The target is DNA polymerase III subunit delta from Pseudomonas.

Target sequence: MNQHDQAAGLRQWAQQRVAQPTLMLFGSAKEAALAEQTLERWHRQGQRWVGDPACWQVRAVDNYRSDLPERWGVWIDSDLDAFRRTFTTLRRLREQGGPVQVLALHAGFAQQGLLNNLREAVQRYLGVRLLLITETHT

Starting antibody Fv, numbered sequentially along each chain: VH: QVELVQSGAEVKKPGESLKISCKGSGYTFTRGYIGWVRQAPGKGLEWMGEIYPGNSNTRYSPSFQGQVTISADKSISTAYLQWSSLKASDTAMYYCARRKRIGAEYDYWGQGTLVTVSS VL: DIALTQPASVSGSPGQSITISCTGTSSDIKDLELVSWYQQHPGKAPKLMIYEVSKRPSGVSNRFSGSKSGNTASLTISGLQAEDEADYYCSSADLSKGSLVFGGGTKLTVL

Predicted starting complex, target first:
Amino acid sequence: MNQHDQAAGLRQWAQQRVAQPTLMLFGSAKEAALAEQTLERWHRQGQRWVGDPACWQVRAVDNYRSDLPERWGVWIDSDLDAFRRTFTTLRRLREQGGPVQVLALHAGFAQQGLLNNLREAVQRYLGVRLLLITETHT
Amino acid sequence: QVELVQSGAEVKKPGESLKISCKGSGYTFTRGYIGWVRQAPGKGLEWMGEIYPGNSNTRYSPSFQGQVTISADKSISTAYLQWSSLKASDTAMYYCARRKRIGAEYDYWGQGTLVTVSS
Amino acid sequence: DIALTQPASVSGSPGQSITISCTGTSSDIKDLELVSWYQQHPGKAPKLMIYEVSKRPSGVSNRFSGSKSGNTASLTISGLQAEDEADYYCSSADLSKGSLVFGGGTKLTVL
């Protein structure tokens, strides 16, 4: 993967600076709480684009609407069926005219190769750039 | 009017290299994927991989990773499938096929290139 | 690895309806995504008949229809005609490998 392309995509995704940025999440209220924890984890790991995690408003929704805020994410569960459910959600988002760049949020996968395969499939078949944050534990 | 025209049939010996081509016309070549599909004599279709010529993003089937190289030259609207060392088991018909940027369906297919590898 | 299983052959008489199945048999495929069906006559390139499970491209007869239940997709051909005699292949996206997979193919004979 070209690091410049992912970094540029993340900068574009995050570029709307407001006092309280909003992350629109395709997911449930439970996943919104988990997404908040993920933003805090990324902040502690040095992801500068996050800023103060407490300033983010995370809003869980089932459907895309063009009048909603522009930063979108999707929660990826860790079970074996999670990739299919995530793909189906993103396909529905695209059918509704949704954004072509979506942040991937998850509890932390040990097998990042699986997330890369999902990103490739989503890009190849849906034309959606799934933004994966490279996490380091050392 | 979309058309994919493949290079002609090849007869080769084991160990030889080969590069076959697929020229696309009637659409914006850099905005669609070109896939390669193998069909051994009397057998079914096997997806080998695909390339997006617009950015050279390439994906291989696990069965073909490291066995072939898929490439494209967007300046002449041509995709390639290449072997560095052919085996007799590479004897097959090879199709290129196009799909749009969204979806997984190959809606236009080349005529096929028959590759025969025998000692 | 073949992850999609099709019957080797099916047959029917003119005017009948037939169904060809396509089932994910690998532990890596729990449900089928973006199912397509291709028809291939002898000596010819494959032709797209169905995409996204049930959609028909322009120019494909409405005698061809597709459906899916779980990890099994089906192609149904109604009003069977002699020209329908061909090999039929399903395909599906394999999300865990980031790849596409074809089924083994089904030979349709029209009696």
């Amino acid at each position: 993967m070209n690091q410049h392309d992912q970094a540029a995509g993340l900068r574009q995704w995050a570029q709307q600076r407001v006092a309280q940025p909003t992350l629109m999440l395709f997911g449930s209220a439970k996943e919104a709480a988990l997404a908040e924890q993920t933003l805090e984890r990324w902040h502690r790991q040095g992801q500068r684009w996050v800023g103060d995690p407490a300033c983010w408003q995370v809003r869980a929704v089932d459907n895309y609407r063009s009048d909603l805020p522009e930063r979108w994410g999707v929660w990826i569960d860790s079970d074996l069926d999670a990739f299919r459910r995530t793909f189906t959600t993103l396909r529905r988002l695209r059918e509704q005219g949704g954004p072509v760049q979506v942040l991937a949020l998850h509890a932390g996968f040990a097998q990042q190769g699986l997330l890369n395969n999902l990103r490739e499939a989503v890009q190849r078949y849906l034309g959606v750039r799934l933004l994966l944050i490279t996490e380091t534990h050392t | 009017q979309v058309e994919l025209v493949q290079s002609g049939a090849e007869v080769k010996k084991p160990g030889e290299s080969l590069k076959i081509s697929c020229k696309g016309s009637g659409y914006t070549f850099t905005r669609g994927y070109i896939g390669w599909v193998r069909q051994a004599p009397g057998k079914g279709l096997e997806w080998m991989g695909e390339i997006y010529p617009g950015n050279s993003n390439t994906r291989y089937s696990p069965s073909f990773q490291g066995q072939v190289t898929i490439s494209a030259d967007k300046s002449i609207s041509t995709a390639y499938l290449q072997w560095s060392s052919l085996k007799a088991s590479d004897t097959a018909m090879y199709y290129c096929a196009r799909r749009k940027r969204i979806g997984a369906e190959y809606d236009y297919w080349g005529q096929g290139t028959l590759v025969t590898v025998s000692s | 690895d073949i992850a999609l299983t099709q019957p080797a052959s099916v047959s029917g008489s003119p005017g009948q309806s037939i169904t060809i199945s396509c089932t994910g048999t690998s532990s890596d495929i729990k449900d089928l995504e973006l199912v397509s069906w291709y028809q291939q006559h002898p000596g010819k390139a494959p032709k797209l008949m169905i995409y996204e499970v049930s959609k028909r491209p322009s120019g494909v007869s409405n005698r061809f229809s597709g459906s899916k239940s779980g990890n099994t997709a089906s192609l149904t051909i109604s009003g069977l005609q002699a020209e329908d005699e061909a090999d039929y292949y399903c395909s599906s996206a394999d999300l865990s490998k980031g790849s596409l997979v074809f089924g083994g193919g089904t030979k349709l004979t029209v009696l």

All structures and binding changes described here are computed predictions, and none has been confirmed by measurement.

The first mutant carries light-chain G98Q in CDR-L3. The starting design cannot be placed reliably on the target, so the glycine's contacts are unknown. Introducing G98Q is predicted to raise binding greatly, and this mutant becomes the baseline. The glutamine hydrogen-bonds to the backbone of target Asn117 and lies against Glu120 and Ala121, while its own backbone bonds to target Tyr125. A side chain here probably gives the loop a footing on the helix that glycine cannot provide.

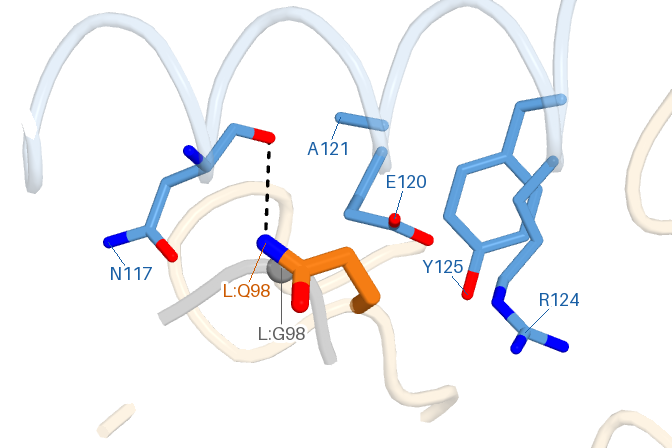
Light-chain G98Q beside target Asn117, Glu120, Ala121 and Tyr125, with the old residue gray, the new one orange and the target's residues blue. The close-ups each come from a single predicted structure, whose polar contacts are dashed; the text goes by what most predictions agree on, which may be fewer bonds.

Heavy-chain R101K comes with light-chain S96K and S99R. Heavy-chain Arg101 grazes target Gln123, Arg124 and Gly127. Light-chain Ser96 brushes target Phe83 and Asn117, and the backbone of light-chain Ser99 hydrogen-bonds to target Tyr125. Here the edits sharply lower predicted binding, and the baseline stands. No dependable pose emerges. Added positive charge may be unwelcome on this arginine-rich surface, though no single edit can be blamed.

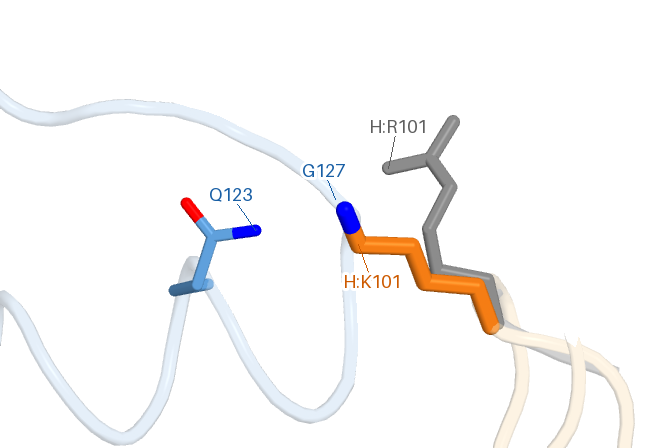
Heavy-chain R101K laid onto the baseline pose, near target Gln123 and Gly127.

Heavy-chain I102L alters a CDR-H3 residue that rests against target Arg94 and Leu126. The computed binding outlook is strongly negative, so the isoleucine stays. The mutant cannot be positioned with confidence. Leucine is similar in size and hydrophobicity, which suggests that isoleucine's branching near the backbone matters, but the contacts do not explain so large an effect.

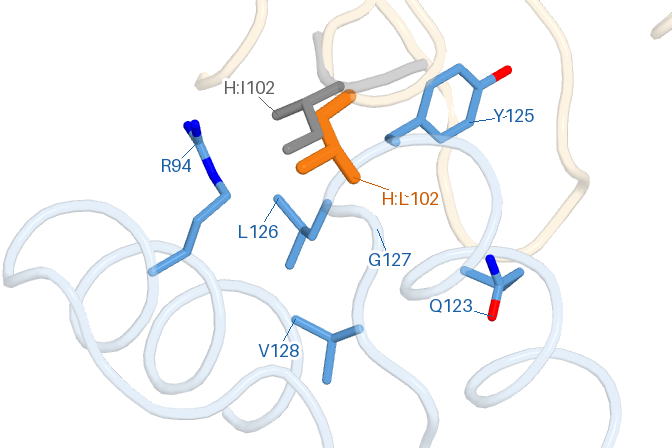
Heavy-chain I102L laid onto the baseline pose, near target Arg94, Tyr125 and Leu126.

Light-chain Q98G and S99N change neighbors in CDR-L3. Gln98 contacts target Asn117, Glu120 and Ala121, and both old residues hydrogen-bond through their backbones to target Tyr125. This mutant's predicted affinity decreases, and neither edit is kept. Gly98 retains only its backbone bond, Asn99 merely skims target Tyr125, and light-chain Leu95 loses contact with that ring. Removing the side chain at 98 probably costs the loop its footing, although S99N may contribute.

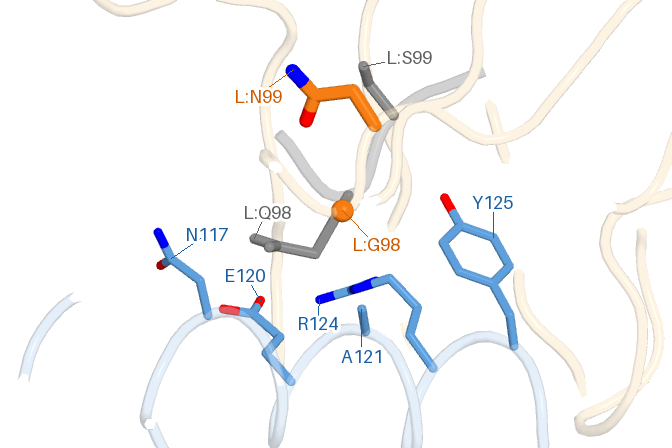
Light-chain Q98G and S99N with target Asn117, Glu120, Ala121 and Tyr125.

The next mutant combines heavy-chain Y33R with light-chain E33Q and A93V. Heavy-chain Tyr33 lies against target Arg124. Light-chain Glu33 touches target Phe87 and forms a salt bridge with Arg91, while light-chain Ala93 meets target Tyr125. With these edits present, the binder's hold is expected to loosen greatly, so all are dropped. The new contacts are uncertain. Neutralizing a salt-bridge partner and placing an arginine beside target Arg124 are both plausible costs.

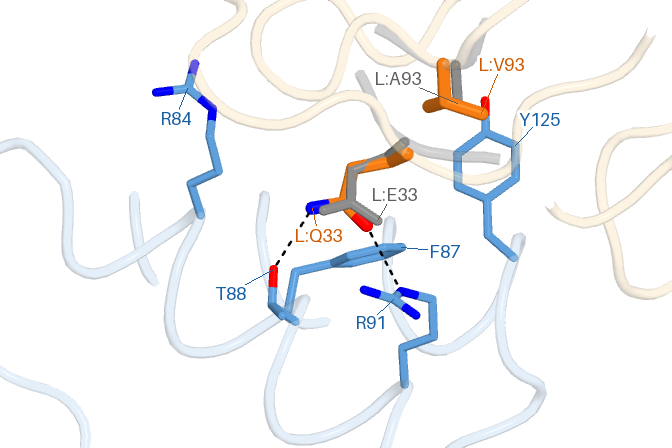
Light-chain E33Q and A93V with target Phe87, Arg91 and Tyr125.

Light-chain E33N, E52K and L95M span that chain's three loops. Glu33 pairs with target Arg91, Glu52 pairs with target Arg94 while sitting near Glu95, and Leu95 nestles against target Phe83, Phe87 and Tyr125. Introducing these edits is predicted to lower binding steeply, and the baseline is unchanged. No reliable structure results. The likeliest reason is the loss of acidic partners for the target's arginines, with the lysine turning attraction into repulsion.

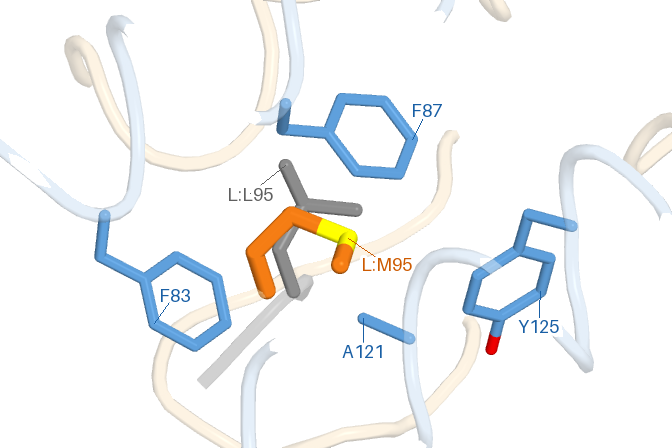
Light-chain L95M laid onto the baseline pose, near target Phe83, Phe87 and Tyr125.

Heavy-chain A104L enlarges a CDR-H3 residue that sits against target Tyr125. Here the edit lowers modelled binding by a wide margin, and alanine is retained. Without a trustworthy pose the cause is unclear, but the space beside the tyrosine may fit a methyl group and be too tight for leucine.

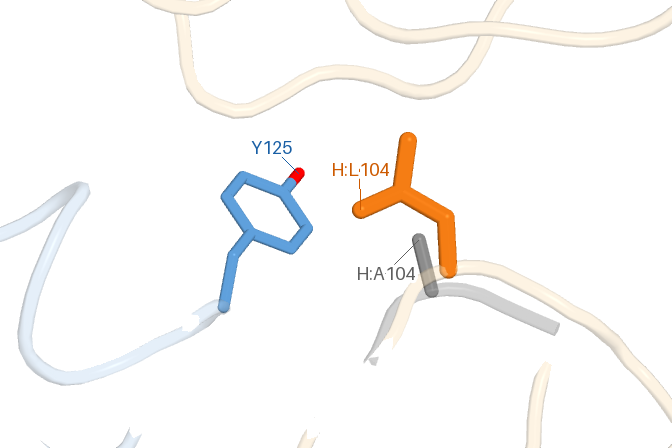
Heavy-chain A104L beside target Tyr125.

Heavy-chain E50Y and light-chain D31W replace acids with aromatic residues. The old side chains form salt bridges with target Arg124 and Arg84, respectively. The predicted outlook for binding is strongly negative, and both acids stay. The mutant has no well-defined placement. Its rings could in principle stack on arginine, but they probably cannot make up for the lost charges, and their bulk may also interfere.

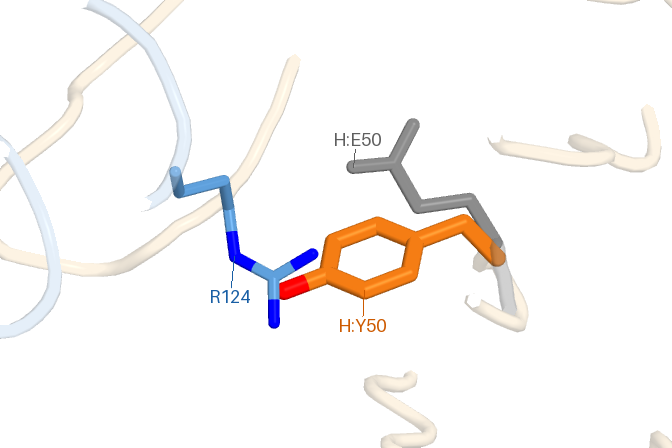
Heavy-chain E50Y laid onto the baseline pose, beside target Arg124.

Light-chain E52D shortens the acid that pairs with target Arg94, while light-chain A93I enlarges a residue touching target Tyr125. This mutant's computed affinity increases, and it becomes the baseline. Asp52 pairs with target Arg91 instead, still close to Glu95, and Ile93 reaches both target Phe87 and Tyr125. Light-chain Leu34 gains contact with target Phe87, and light-chain Ser96 gains a backbone hydrogen bond to target Asn117. Light-chain Leu95 trades target Phe83 and Tyr125 for Arg84, and heavy-chain Ile102 leaves target Arg94. Fuller hydrophobic packing against the aromatic rings may explain the gain, though neither edit is tested alone.

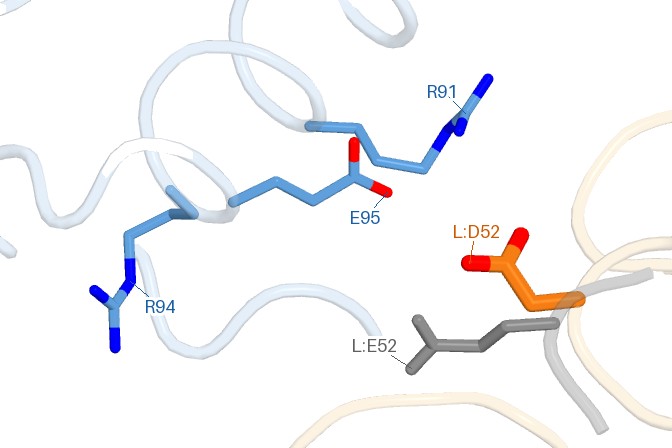
Light-chain E52D with target Arg91, Arg94 and Glu95.

Light-chain D31E, D52E and Q98A follow. Asp31 and Asp52 form salt bridges with target Arg84 and Arg91, respectively. Gln98 covers target Asn117, Glu120 and Ala121 and hydrogen-bonds to Asn117 and Tyr125. Provided all three edits are present, the binder's hold is expected to tighten, and they enter the baseline. Glu31 keeps its salt bridge, Glu52 has none, and Ala98 preserves the packing without the hydrogen bonds. Light-chain Ser99 also loses its bond to target Tyr125. In exchange, heavy-chain Glu50 settles against target Arg124, heavy-chain Arg59 bonds to target Asn117, and the backbone of light-chain Lys30 bonds to target Asp81. The benefit may come from this broader reseating.

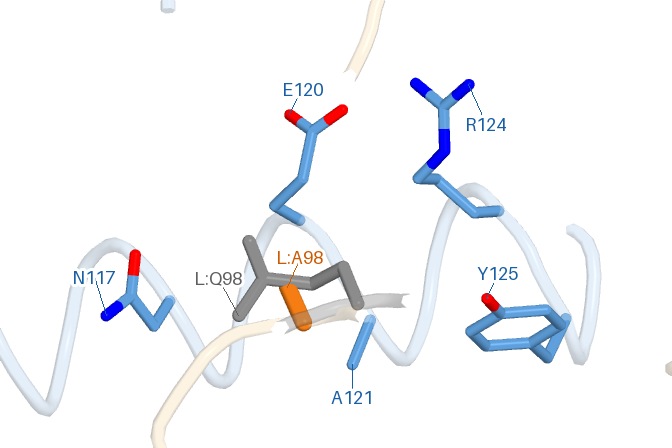
Light-chain Q98A with target Asn117, Glu120 and Ala121.

Light-chain L95Q and L100R make CDR-L3 more polar. Leu95 lies against target Arg84 and Phe87, whereas Leu100 only just reaches target Tyr125. Introducing the pair is predicted to lower binding severely, so both leucines remain. No convincing complex is obtained. Losing nonpolar cover over target Phe87, or bringing a charge toward Tyr125, could be responsible.

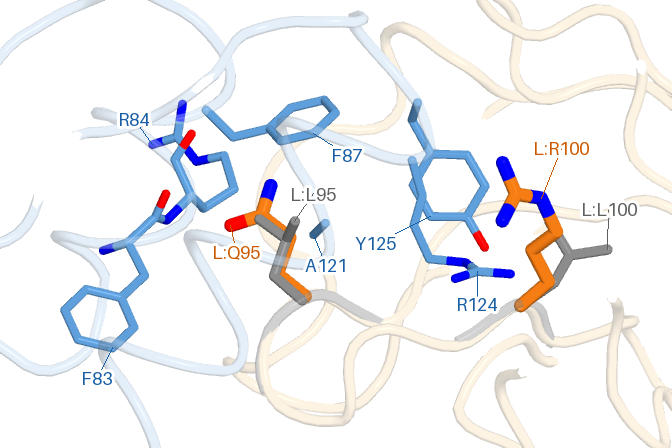
Light-chain L95Q and L100R laid onto the baseline pose, near target Arg84, Phe87 and Tyr125.

Another mutant carries light-chain K30S, L95R and S96Y. Lys30 touches and hydrogen-bonds to target Asp81, Leu95 contacts target Arg84 and Phe87, and Ser96 bonds through its backbone to target Asn117. Here the edits lower predicted binding and are set aside. Arg95 keeps the packing and bonds to target Thr88 and the Arg84 backbone, and Tyr96 adds contact with target Leu114. However, Ser30 scarcely reaches target Asp81, and CDR-L1 loses packing against target Leu80 and Arg84. These losses, and the positive charge now beside target Arg84, seem to outweigh the new contacts.

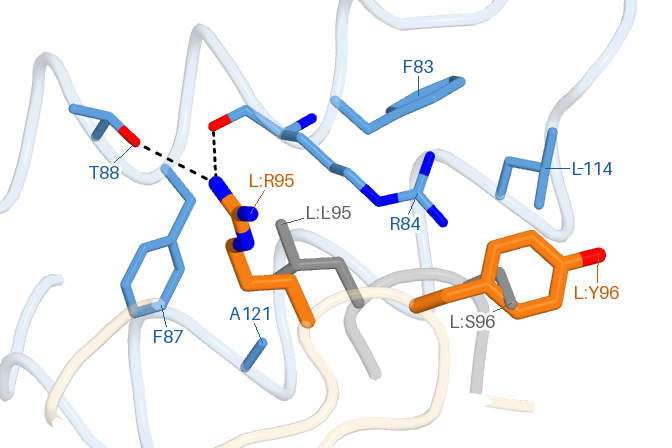
Light-chain L95R and S96Y with target Arg84, Phe87, Thr88 and Leu114.

Light-chain A98G removes the methyl group from the residue resting on target Asn117, Glu120 and Ala121. The modelled binding outlook is negative, and alanine stays. Glycine makes only glancing contact with target Asn117, and light-chain Lys30 loses its bond to target Asp81. Together with G98Q, this suggests that the position needs a side chain against the helix and that a methyl group is enough. Glycine's flexibility may add to the cost.

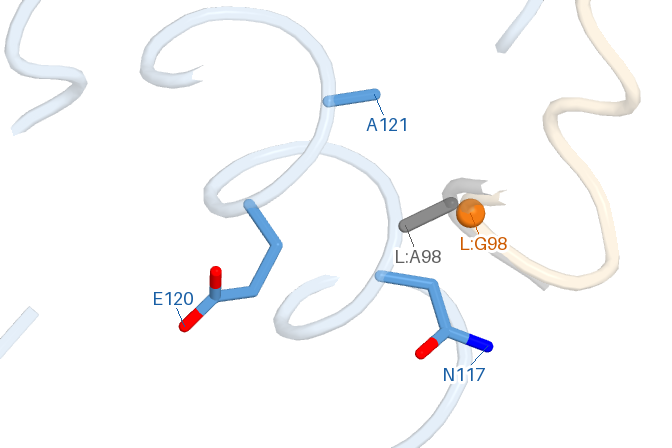
Light-chain A98G with target Asn117, Glu120 and Ala121.

Light-chain E31Y replaces a CDR-L1 acid that lies along target Arg84 and forms a salt bridge with it. The mutant's predicted affinity decreases, so glutamate is kept. Tyrosine still touches the arginine but cannot pair with its charge, and neighboring loop residues lose contacts with target Leu80, Asp81 and Arg84. The salt bridge probably helps to seat the whole loop.

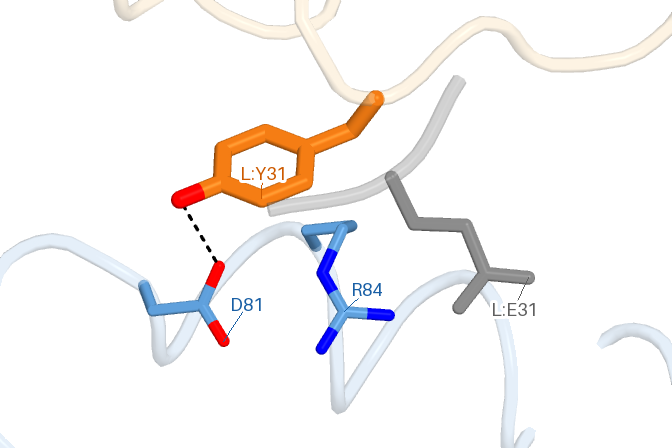
Light-chain E31Y with target Asp81 and Arg84.

Heavy-chain Y33W and R101Y come together. Tyr33 rests on target Arg124, and Arg101 grazes target Arg124 and Gly127. With both edits present, the hold is predicted to loosen, and neither is carried forward. Trp33 still meets target Arg124, while Tyr101 bonds to target Gln123 and lies against Gly127. Elsewhere, heavy-chain Arg59 loses its bond to target Asn117, and light-chain Glu33 loses packing with target Arg84 and Thr88. The new rings may shift the antibody, gaining local contacts at the expense of distant ones.

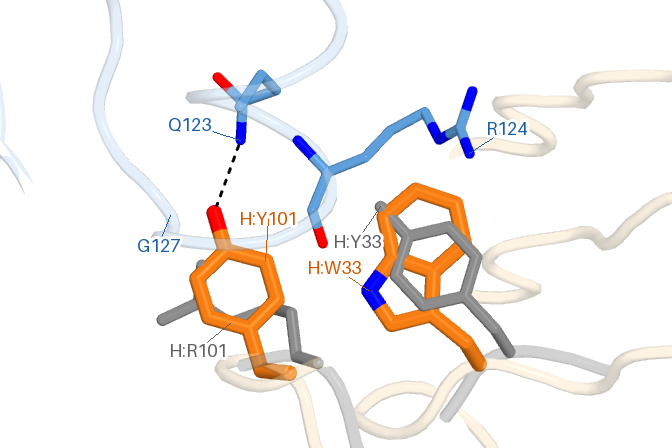
Heavy-chain Y33W and R101Y with target Gln123, Arg124 and Gly127.

Heavy-chain R99K is paired with light-chain I93M. Arg99 lies against target Tyr125 and hydrogen-bonds to the backbone of target Arg124 despite their like charges. Ile93 contacts target Phe87 and Tyr125. Introducing these edits is expected to lower binding greatly, and the baseline stands. Methionine keeps both aromatic contacts, but lysine loses the hydrogen bond and hardly reaches the target. CDR-L1 also sheds contacts with target Asp81, Arg84 and Arg91. Arginine's flat guanidinium group may supply something that charge alone cannot, though I93M could share the blame.

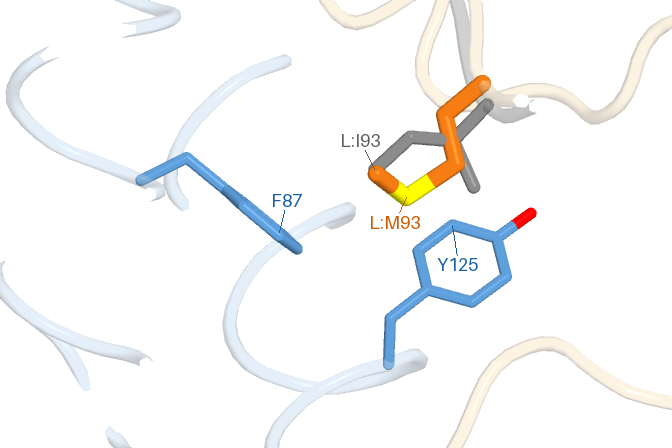
Light-chain I93M with target Phe87 and Tyr125.

Heavy-chain G103K accompanies light-chain E33Q. Gly103 makes a backbone-to-backbone hydrogen bond with target Tyr125. Glu33 fits among target Arg84, Phe87, Thr88 and Arg91, bonding to the threonine and pairing with Arg91. Here computed binding falls sharply, and the edits are not kept. Lys103 loses the backbone bond. Gln33 retains target Phe87 and the bond to Thr88 but loses the salt bridge, and its loop gives up contacts with target Leu80 and Asp81. Crowding in CDR-H3 and the missing charge may both contribute.

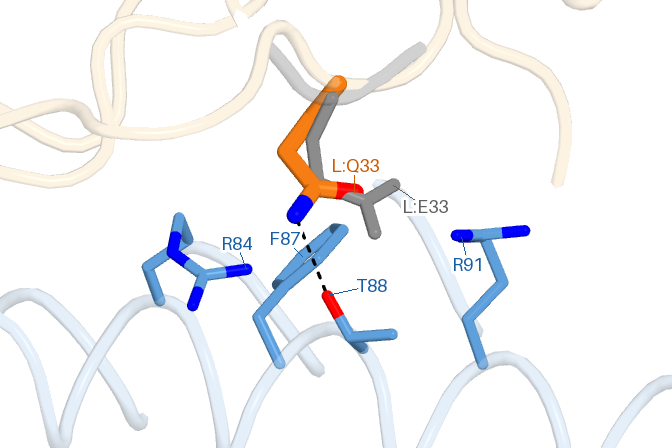
Light-chain E33Q with target Arg84, Phe87, Thr88 and Arg91.

The best design overall differs from the start by light-chain D31E, A93I and G98A. It has a confidently modelled interface and is predicted to bind far better than the start.

Final sequence: VH: QVELVQSGAEVKKPGESLKISCKGSGYTFTRGYIGWVRQAPGKGLEWMGEIYPGNSNTRYSPSFQGQVTISADKSISTAYLQWSSLKASDTAMYYCARRKRIGAEYDYWGQGTLVTVSS VL: DIALTQPASVSGSPGQSITISCTGTSSDIKELELVSWYQQHPGKAPKLMIYEVSKRPSGVSNRFSGSKSGNTASLTISGLQAEDEADYYCSSIDLSKASLVFGGGTKLTVL

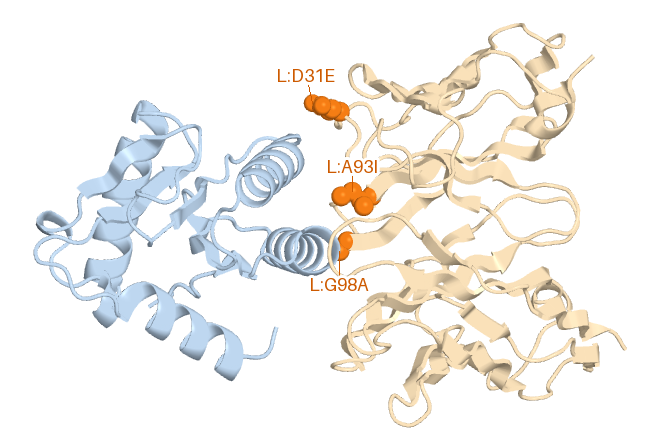
The whole final complex, with the target pale blue, the binder pale orange and the side chains that differ from the start as orange spheres.

The predictions favor a binder that meets this target's helical arginines with acids and its aromatic rings with aliphatic side chains. Light-chain Glu31, light-chain Glu33 and heavy-chain Glu50 pair with target Arg84, Arg91 and Arg124, respectively. Light-chain Leu34, Ile93 and Leu95 cover target Phe87, and the first two also reach Tyr125. Light-chain position 98 does better with a side chain against target Asn117, Glu120 and Ala121, and alanine suffices.

Around target Arg124, Tyr125 and Leu126, the predictions favor keeping the heavy-chain shape intact: Tyr33 and Arg99 for packing, Asn57, Arg59 and Arg99 for hydrogen bonds, isoleucine at 102, and small residues at 103 and 104. They disfavor removing the paired acids, adding positive charge, putting glycine at light-chain 98 and reshaping CDR-H3, even conservatively. Single edits support these preferences at light-chain 31 and 98 and heavy-chain 102 and 104, while the rest are inferred from combined edits and modelled contacts.